# Reshaping a nanobody against a Thermofilum DUF424 protein

An aspartate sits on a loop of this DUF424 family protein from Thermofilum, putting a negative charge beside a site otherwise rich in aromatic and aliphatic side chains. The binder is a nanobody, numbered sequentially along its chain rather than by an antibody scheme. All structures and outcomes here are computed, not measured at the bench.

Target: MPASNFLVTEGEVSLILRVHREQGYTIVAICDKELLGRTIVQGDLQLHISEEFFAGDEVDAHDVREIAERISTADSVVAFGEKACKALQRIYPSVSEAVVTVGGVPHVQVFRTLIE

Starting nanobody: QVQLVESGGGLVQAGDSLRLSCAASGRAFSLYPMAWFRQAPGKEREFVAAIWLNGIGIYYADSVRGRFTISKDNAKNTVNLRMNSLKSEDTAIYYCAAGLATNILKYRDESDYAYWGQGTQVTVSS

Predicted structure:
């Protein structure tokens, strides 16, 4: 087997994290690295995981301390992907009840009152 | 606090176009999913279109898909609804709404939205 078939593991643990500051509010957008740029359609929903909104810093999905620090001042956190949602669940277990699936992609958005 | 004020309604003929605007004031405009609903005489208010996080999610009811376009203008803090190829069944009061939904799948129901405008009348004559 060519070695290239077994070298695509780095993206499996990587998240992309972007901080937005708008009108005095902070939104942290997190997605699995491999989802960046994808468009997902389900029913009348069209979901675009755009670079304009999500492109940002690469972060290890298992680095709980780093992710927790990055979201500590957020008014809202929006997450797409299995790894992104699981990372949030490790920090805020109650997130597990809010996760839904859109076109096979786990998703959640949390607001400051739910980040404890 | 978010205040929503719709404008752009009026009387038009079938086949015409019309643009509705919803001016939003208050904090955190970009945090809220925004939607248009409409209520025809004698009917319950129904979902028309929604936009989430500056276009990350865009939704249309089947009855308007391909004819209506929802968009946000962050510089003006407005949500717009461009309505093309209007039909008499589009006659309704159009309401702008904004919500604090916990996920992108919470967009079709009135209960998904906490803030509502007063409405603007659109009348389409044949």
């Amino acid at each position: 087997m060519p070695a290239s078939n077994f070298l695509v593991t780095e993206g499996e643990v990587s998240l992309i994290l972007r901080v937005h500051r708008e009108q005095g509010y902070t939104i942290v957008a997190i997605c699995d690295k491999e989802l960046l740029g994808r468009t997902i359609v389900q029913g009348d929903l069209q979901l675009h995981i755009s670079e304009e909104f999500f492109a940002g810093d690469e972060v290890d999905a298992h680095d709980v301390r780093e992710i927790a620090e990055r979201i500590s001042t957020a008014d809202s956190v929006v997450a797409f992907g299995e790894k992104a949602c699981k990372a949030l669940q490790r920090i805020y277990p109650s997130v597990s009840e809010a996760v839904v699936t859109v076109g096979g992609v786990p998703h959640v958005q949390v607001f400051r009152t739910l980040i404890e | 606090q978010v205040q929503l004020v719709e404008s752009g309604g009026g009387l038009v003929q079938a086949g015409d176009s019309l643009r509705l605007s919803c001016a939003a004031s208050g904090r955190a405009f970009s945090l809220y999913p925004m939607a248009w609903f409409r209520q025809a005489p004698g009917k319950e208010r129904e979902f028309v279109a929604a936009i989430w996080l500056n276009g990350i999610g865009i939704y249309y009811a089947d009855s308007v898909r391909g004819r209506f376009t929802i968009s946000k203008d962050n510089a003006k803090n407005t949500v717009n609804l461009r309505m093309n190829s209007l039909k008499s069944e589009d006659t309704a009061i159009y309401y702008c709404a904004a919500g604090l939904a916990t996920n992108i799948l919470k967009y079709r129901d009135e209960s998904d939205y906490a803030y509502w405008g007063q409405g603007t009348q659109v009348t389409v004559s044949s």

Every swap is in the nanobody, and each design is built on and compared with the incumbent, the best design so far.

## Isoleucine 56 to valine

This CDR2 swap is predicted to be beneficial, and the design becomes the incumbent. Both residues hydrogen-bond backbone to backbone with target His48 and nestle against target Phe53, Phe54 and Phe80. Nanobody Trp52 and Tyr59 now reach target Leu47, so losing a methyl group may let the loop seat better.

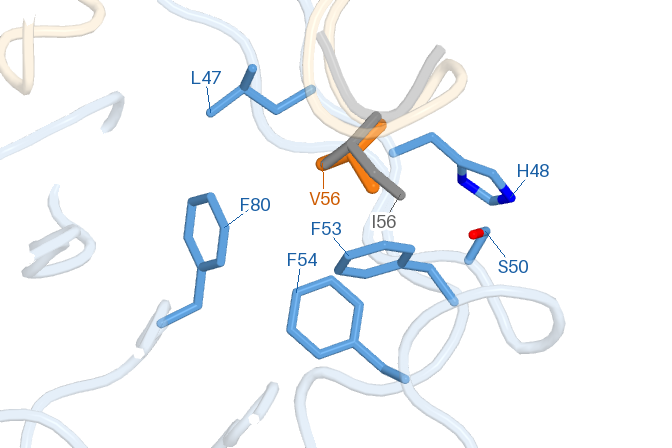
Isoleucine 56 to valine near target His48, Phe53, Phe54 and Phe80, with the old side chain gray, the new one orange and target residues blue. The close-ups each come from a single predicted structure, whose polar contacts are dashed; the discussion ignores those that don't recur across predictions.

## Leucine 53 to tyrosine, glycine 57 to tyrosine

The modelled interaction gets much weaker. In CDR2, Tyr53 keeps the leucine's contacts and adds target Ile27 and a hydrogen bond to Gln109. Tyr57 reaches target Leu47, Val78 and His107, where glycine made little contact. But the pose shifts and nanobody Trp52 loses target Leu47 and Val78, suggesting that the new rings crowd it out.

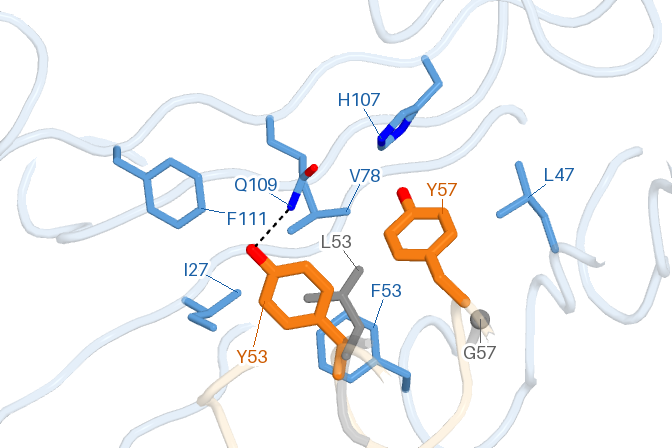
Tyrosines replacing leucine 53 and glycine 57, near target Leu47, Phe53, Val78 and His107.

## Alanine 28 to threonine, serine 30 to glycine, valine 56 to isoleucine

This design is a poorer predicted binder. In CDR1, position 28 trades contact with target Tyr25 for a hydrogen bond to Gln23, while Gly30 bonds to target Glu22 through its backbone. The pose moves, and Ile56 misses target Phe80. Restoring isoleucine is a plausible culprit, though it is not isolated here.

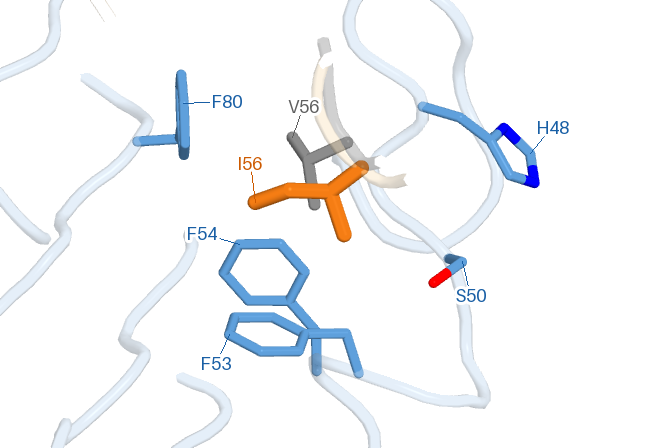
Valine 56 to isoleucine beside target His48, Phe53, Phe54 and Phe80.

## Serine 30 to alanine, valine 56 to isoleucine

The pair is predicted to be deleterious. Without a hydroxyl, Ala30 gives up the hydrogen bond to target Glu22. Ile56 keeps valine's partners, but nanobody Tyr59 loses target Leu47 and Tyr107 loses target Leu45, undoing gains that came with valine.

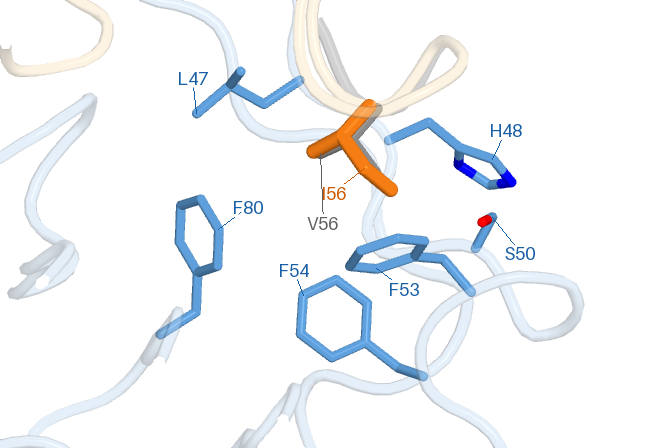
Valine 56 to isoleucine among target Leu47, His48, Phe53, Phe54 and Phe80.

## Glycine 26 to alanine, asparagine 103 to glycine, tyrosine 107 to histidine

The result is a far poorer predicted binder, with no reliable placement on the target. Beforehand, CDR1's Gly26 has no stable contact, while in CDR3 Asn103 grazes target Val100 and Tyr107 rests on target Leu45. Changing glycines can disturb loop shape, but the contacts cannot identify the cause.

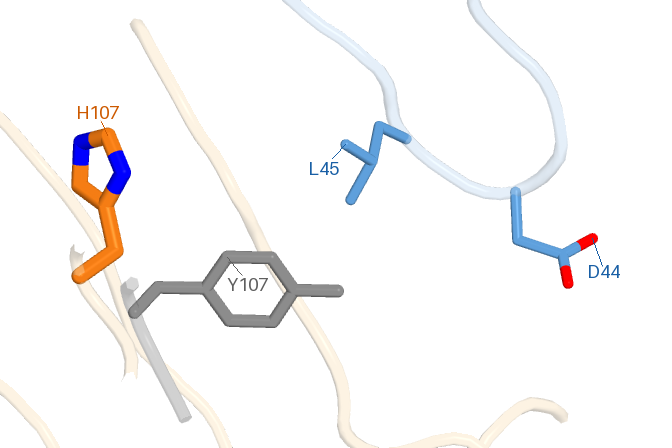
Tyrosine 107 to histidine near target Asp44 and Leu45.

## Leucine 31 to tyrosine

This CDR1 swap is predicted to be neutral, so the incumbent stays. The ring retains target Tyr25 and Ile27 while exchanging Ser76 and Phe111 for His20 and Glu22, apparently an even trade.

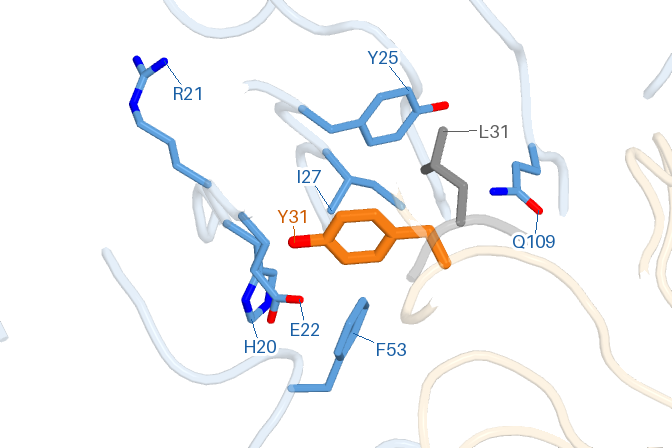
Leucine 31 to tyrosine near target His20, Glu22, Tyr25 and Ile27.

## Leucine 53 to phenylalanine

Here the modelled interaction gets weaker. The new CDR2 ring still touches target Phe53 but leaves Val78 for Ile27, and nanobody Trp52 and Tyr59 both lose target Leu47. Branched leucine seems to fit this spot better than a flat ring.

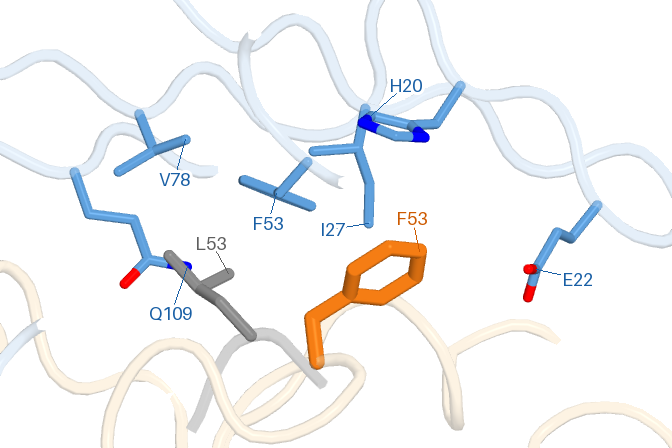
Leucine 53 to phenylalanine near target Ile27, Phe53 and Val78.

## Alanine 28 to threonine, serine 30 to glycine, glycine 57 to alanine

A better predicted binder emerges and takes over as incumbent. Thr28 leaves target Tyr25, Gly30 makes a backbone hydrogen bond to target Glu22, and Ala57 only brushes target Leu45 and Gln46. In the shifted pose, framework Tyr60 pairs its backbone with that of target Asp44, and CDR3's Ile104 gains target Phe80.

The same CDR1 swaps fared worse alongside Ile56 and Gly57, so their CDR2 context appears to matter.

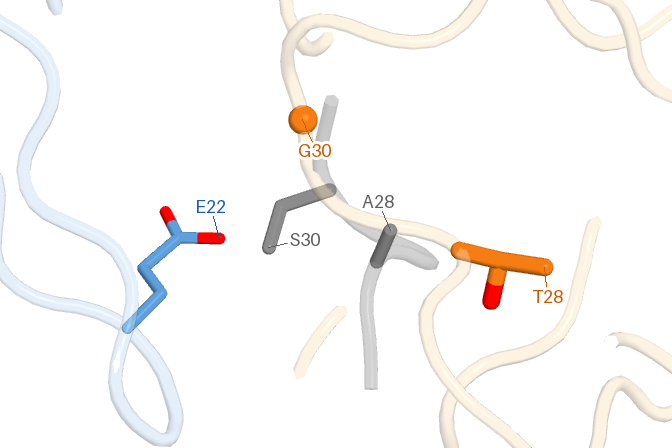
Alanine 28 to threonine and serine 30 to glycine near target Glu22, with the old binder overlaid on the new pose.

## Asparagine 54 to leucine, valine 56 to phenylalanine, leucine 105 to valine

Together these are predicted to be deleterious. Leu54 finds target His20, Glu22, Tyr25 and Ile27, whereas asparagine only skimmed target Phe53. CDR3's Val105 switches from target Val100 to Val102. Phe56 adds hydrophobic contacts but lacks the backbone bond to target His48, and as the pose shifts, nanobody Ile58 and Tyr60 lose theirs too. Extra packing probably cannot replace that backbone pairing.

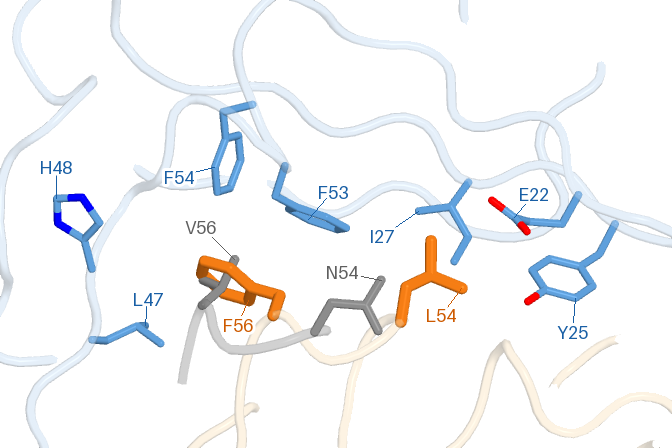
Valine 56 to phenylalanine and asparagine 54 to leucine near target Tyr25, Ile27, His48, Phe53 and Phe54.

## Proline 33 to lysine, alanine 114 to aspartate

The modelled interaction gets stronger, and both swaps carry forward into the new incumbent. Neither position, in CDR1 and CDR3 respectively, holds a steady target contact before or after. Nanobody Leu31 trades target Ile27 for Tyr25 and Phe111, and Thr102 also gains Phe111. An indirect effect on loop shape is possible, but the contacts do not settle it.

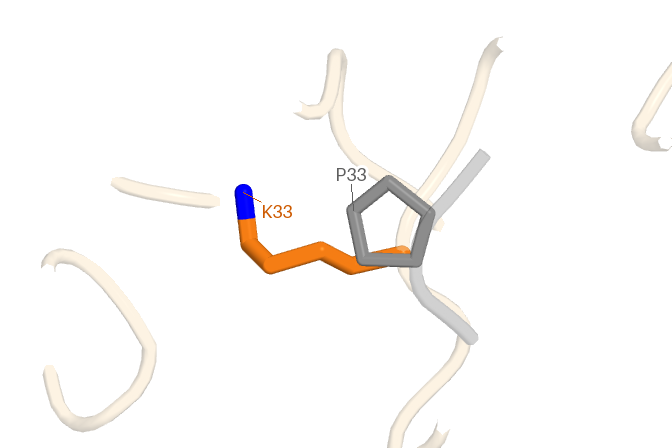
Proline 33 to lysine, with no target residue near enough to draw.

## Arginine 27 to histidine, alanine 57 to valine, tyrosine 59 to isoleucine

This combination makes a poorer predicted binder. CDR1's His27 only grazes target Tyr25, against which arginine lay. In CDR2, Val57 gains target Leu47 and Ile59 keeps target Asp44 and Leu45. Nanobody Trp52 loses target Val78, perhaps crowded by the larger residue at 57.

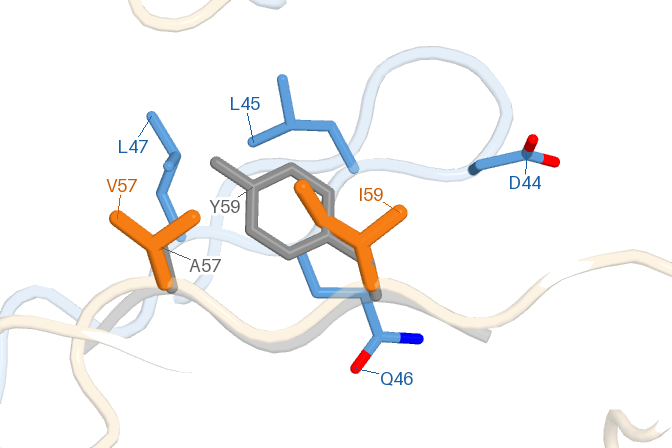
Tyrosine 59 to isoleucine and alanine 57 to valine along target Asp44, Leu45, Gln46 and Leu47.

## Leucine 31 to valine, isoleucine 104 to glutamate

These swaps weaken the modelled interaction. The shorter Val31 keeps target Tyr25 but loses Phe111. In CDR3, Glu104 hydrogen-bonds to target His107 and Gln109, abandoning isoleucine's contacts with Leu45 and Phe80. A charge is probably a poor substitute in this largely hydrophobic patch.

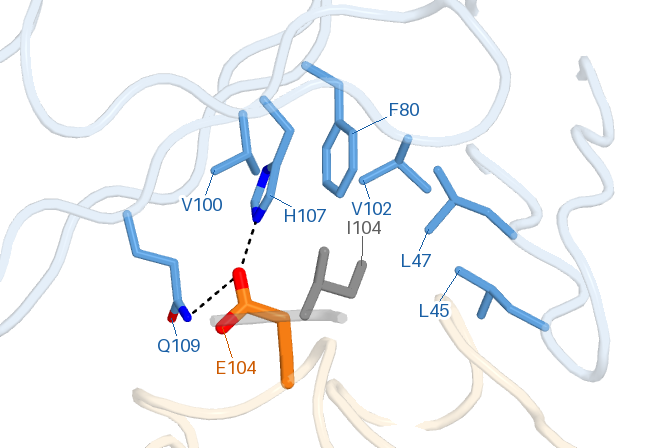
Isoleucine 104 to glutamate near target Leu45, Phe80, His107 and Gln109.

## Isoleucine 58 to leucine, tyrosine 107 to lysine

Predicted binding is weaker. CDR2's Leu58 preserves the backbone bond to target Gln46 and adds contact with His48. CDR3's Lys107 forms a salt bridge with target Asp44, replacing tyrosine's hydrogen bond and ring contact. Nanobody Arg65 and Arg108 already pair with that aspartate, so more positive charge may add little.

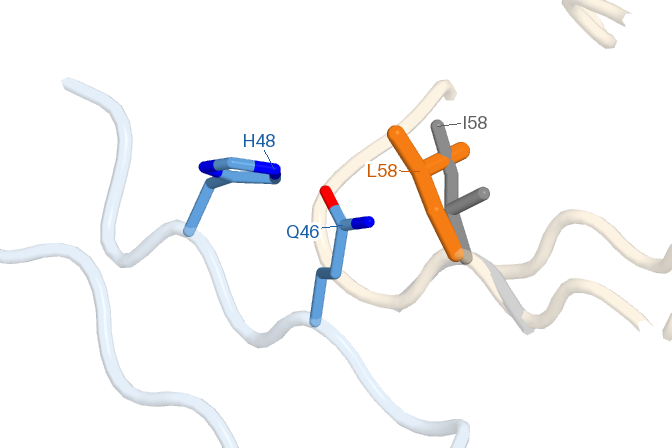
Isoleucine 58 to leucine beside target Gln46 and His48.

## Valine 56 to isoleucine, leucine 105 to phenylalanine

This design is predicted to be strongly deleterious. Ile56 adds target Phe80, and Phe105 spreads beyond target Val100 to Gln42, Leu45 and Val102, while nanobody Leu53 loses target Phe53. Added bulk may hinder seating, though the contacts hardly explain so large a drop.

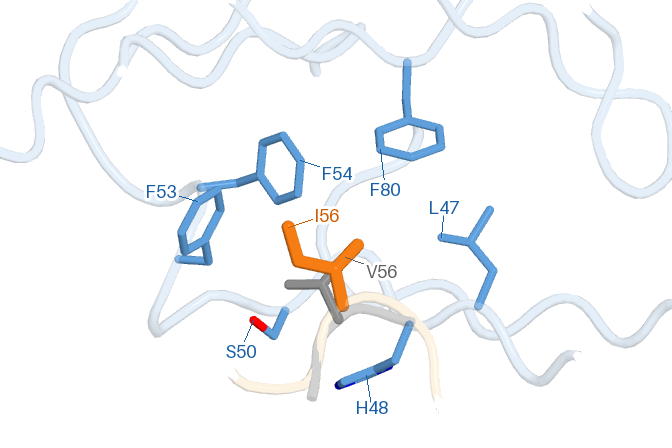
Valine 56 to isoleucine facing target His48, Phe53, Phe54 and Phe80.

## Phenylalanine 29 to methionine, glycine 30 to phenylalanine, isoleucine 104 to leucine

The modelled interaction becomes far weaker. In the incumbent, CDR1's Phe29 lies against target His20, Glu22, Ile27 and Phe53, whereas Met29 holds no lasting contact. Phe30 picks up target Glu22 and Ile27 but drops glycine's backbone bond, which by now goes to target Gln109. Leu104 keeps isoleucine's partners and adds target Val102, making CDR1 the likelier source of the loss.

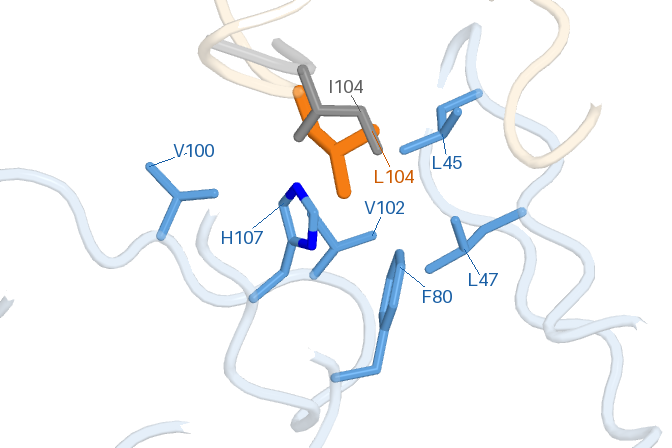
Isoleucine 104 to leucine near target Leu45, Phe80, Val102 and His107.

## Tryptophan 52 to glutamine

On its own, this CDR2 swap is predicted to be deleterious. Tryptophan spans target Val78, His107 and Gln109, while glutamine scarcely reaches Gln109. The broad indole probably covers surface that a slimmer polar side chain cannot.

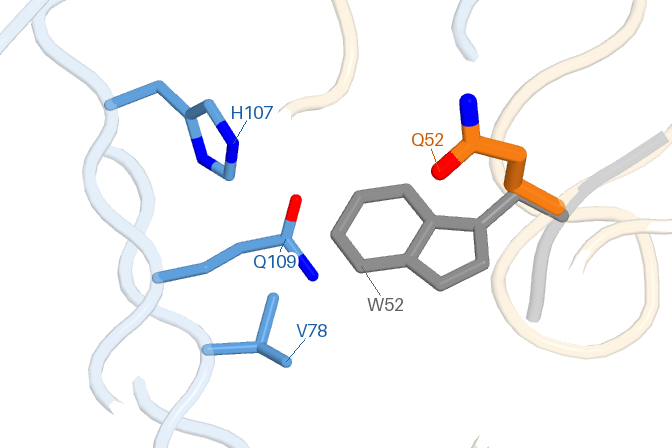
Tryptophan 52 to glutamine near target Val78, His107 and Gln109.

## Glycine 30 to leucine, leucine 31 to arginine, leucine 105 to valine

The prediction is essentially unchanged, and the incumbent remains. Leu30 exchanges the backbone bond to target Gln109 for contacts with His20, Glu22 and Ile27. Arg31 keeps target Tyr25 but not Phe111, and Val105 loses target Val100. Gains and losses may simply cancel.

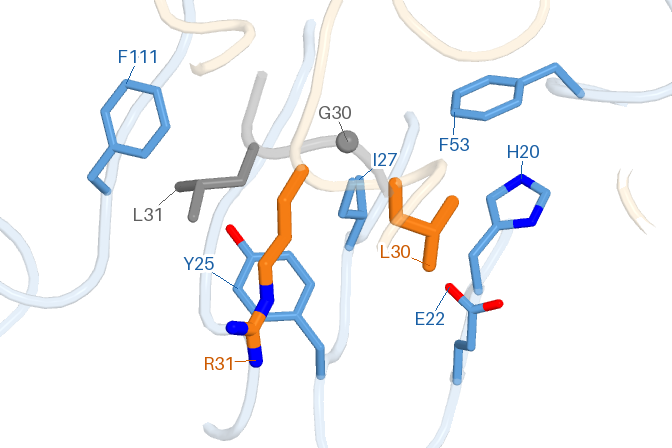
Glycine 30 to leucine and leucine 31 to arginine near target His20, Glu22, Tyr25, Ile27 and Phe111.

## What this target wants from a binder

The best design carries Thr28, Gly30, Lys33, Val56, Ala57 and Asp114. It is a far better predicted binder than the start, with a confidently modelled interface.

Final nanobody: QVQLVESGGGLVQAGDSLRLSCAASGRTFGLYKMAWFRQAPGKEREFVAAIWLNGVAIYYADSVRGRFTISKDNAKNTVNLRMNSLKSEDTAIYYCAAGLATNILKYRDESDYDYWGQGTQVTVSS

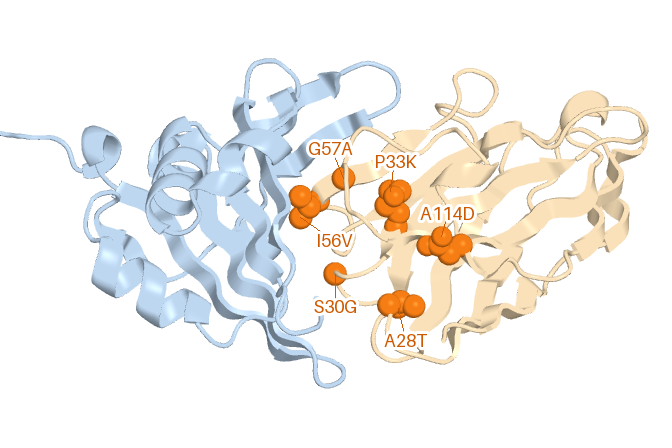
The final complex, with the target pale blue, the nanobody pale orange and side chains that differ from the start as orange spheres.

The predictions favor backbone pairing from nanobody positions 56, 58 and 60 to target His48, Gln46 and Asp44. Single swaps support compact valine at 56, leucine rather than phenylalanine at 53, and tryptophan at 52, while 31 tolerates tyrosine.

Less directly, since these positions change only alongside others, they favor a small residue at 57, phenylalanine at 29, an aliphatic side chain at 104 and tyrosine at 107, which joins Arg65 and Arg108 around target Asp44.

The modelled results argue against extra bulk at 53, 56, 57 or 105 and against a charge at 104. Above all, avoid adding contacts at the expense of CDR2's backbone pairing.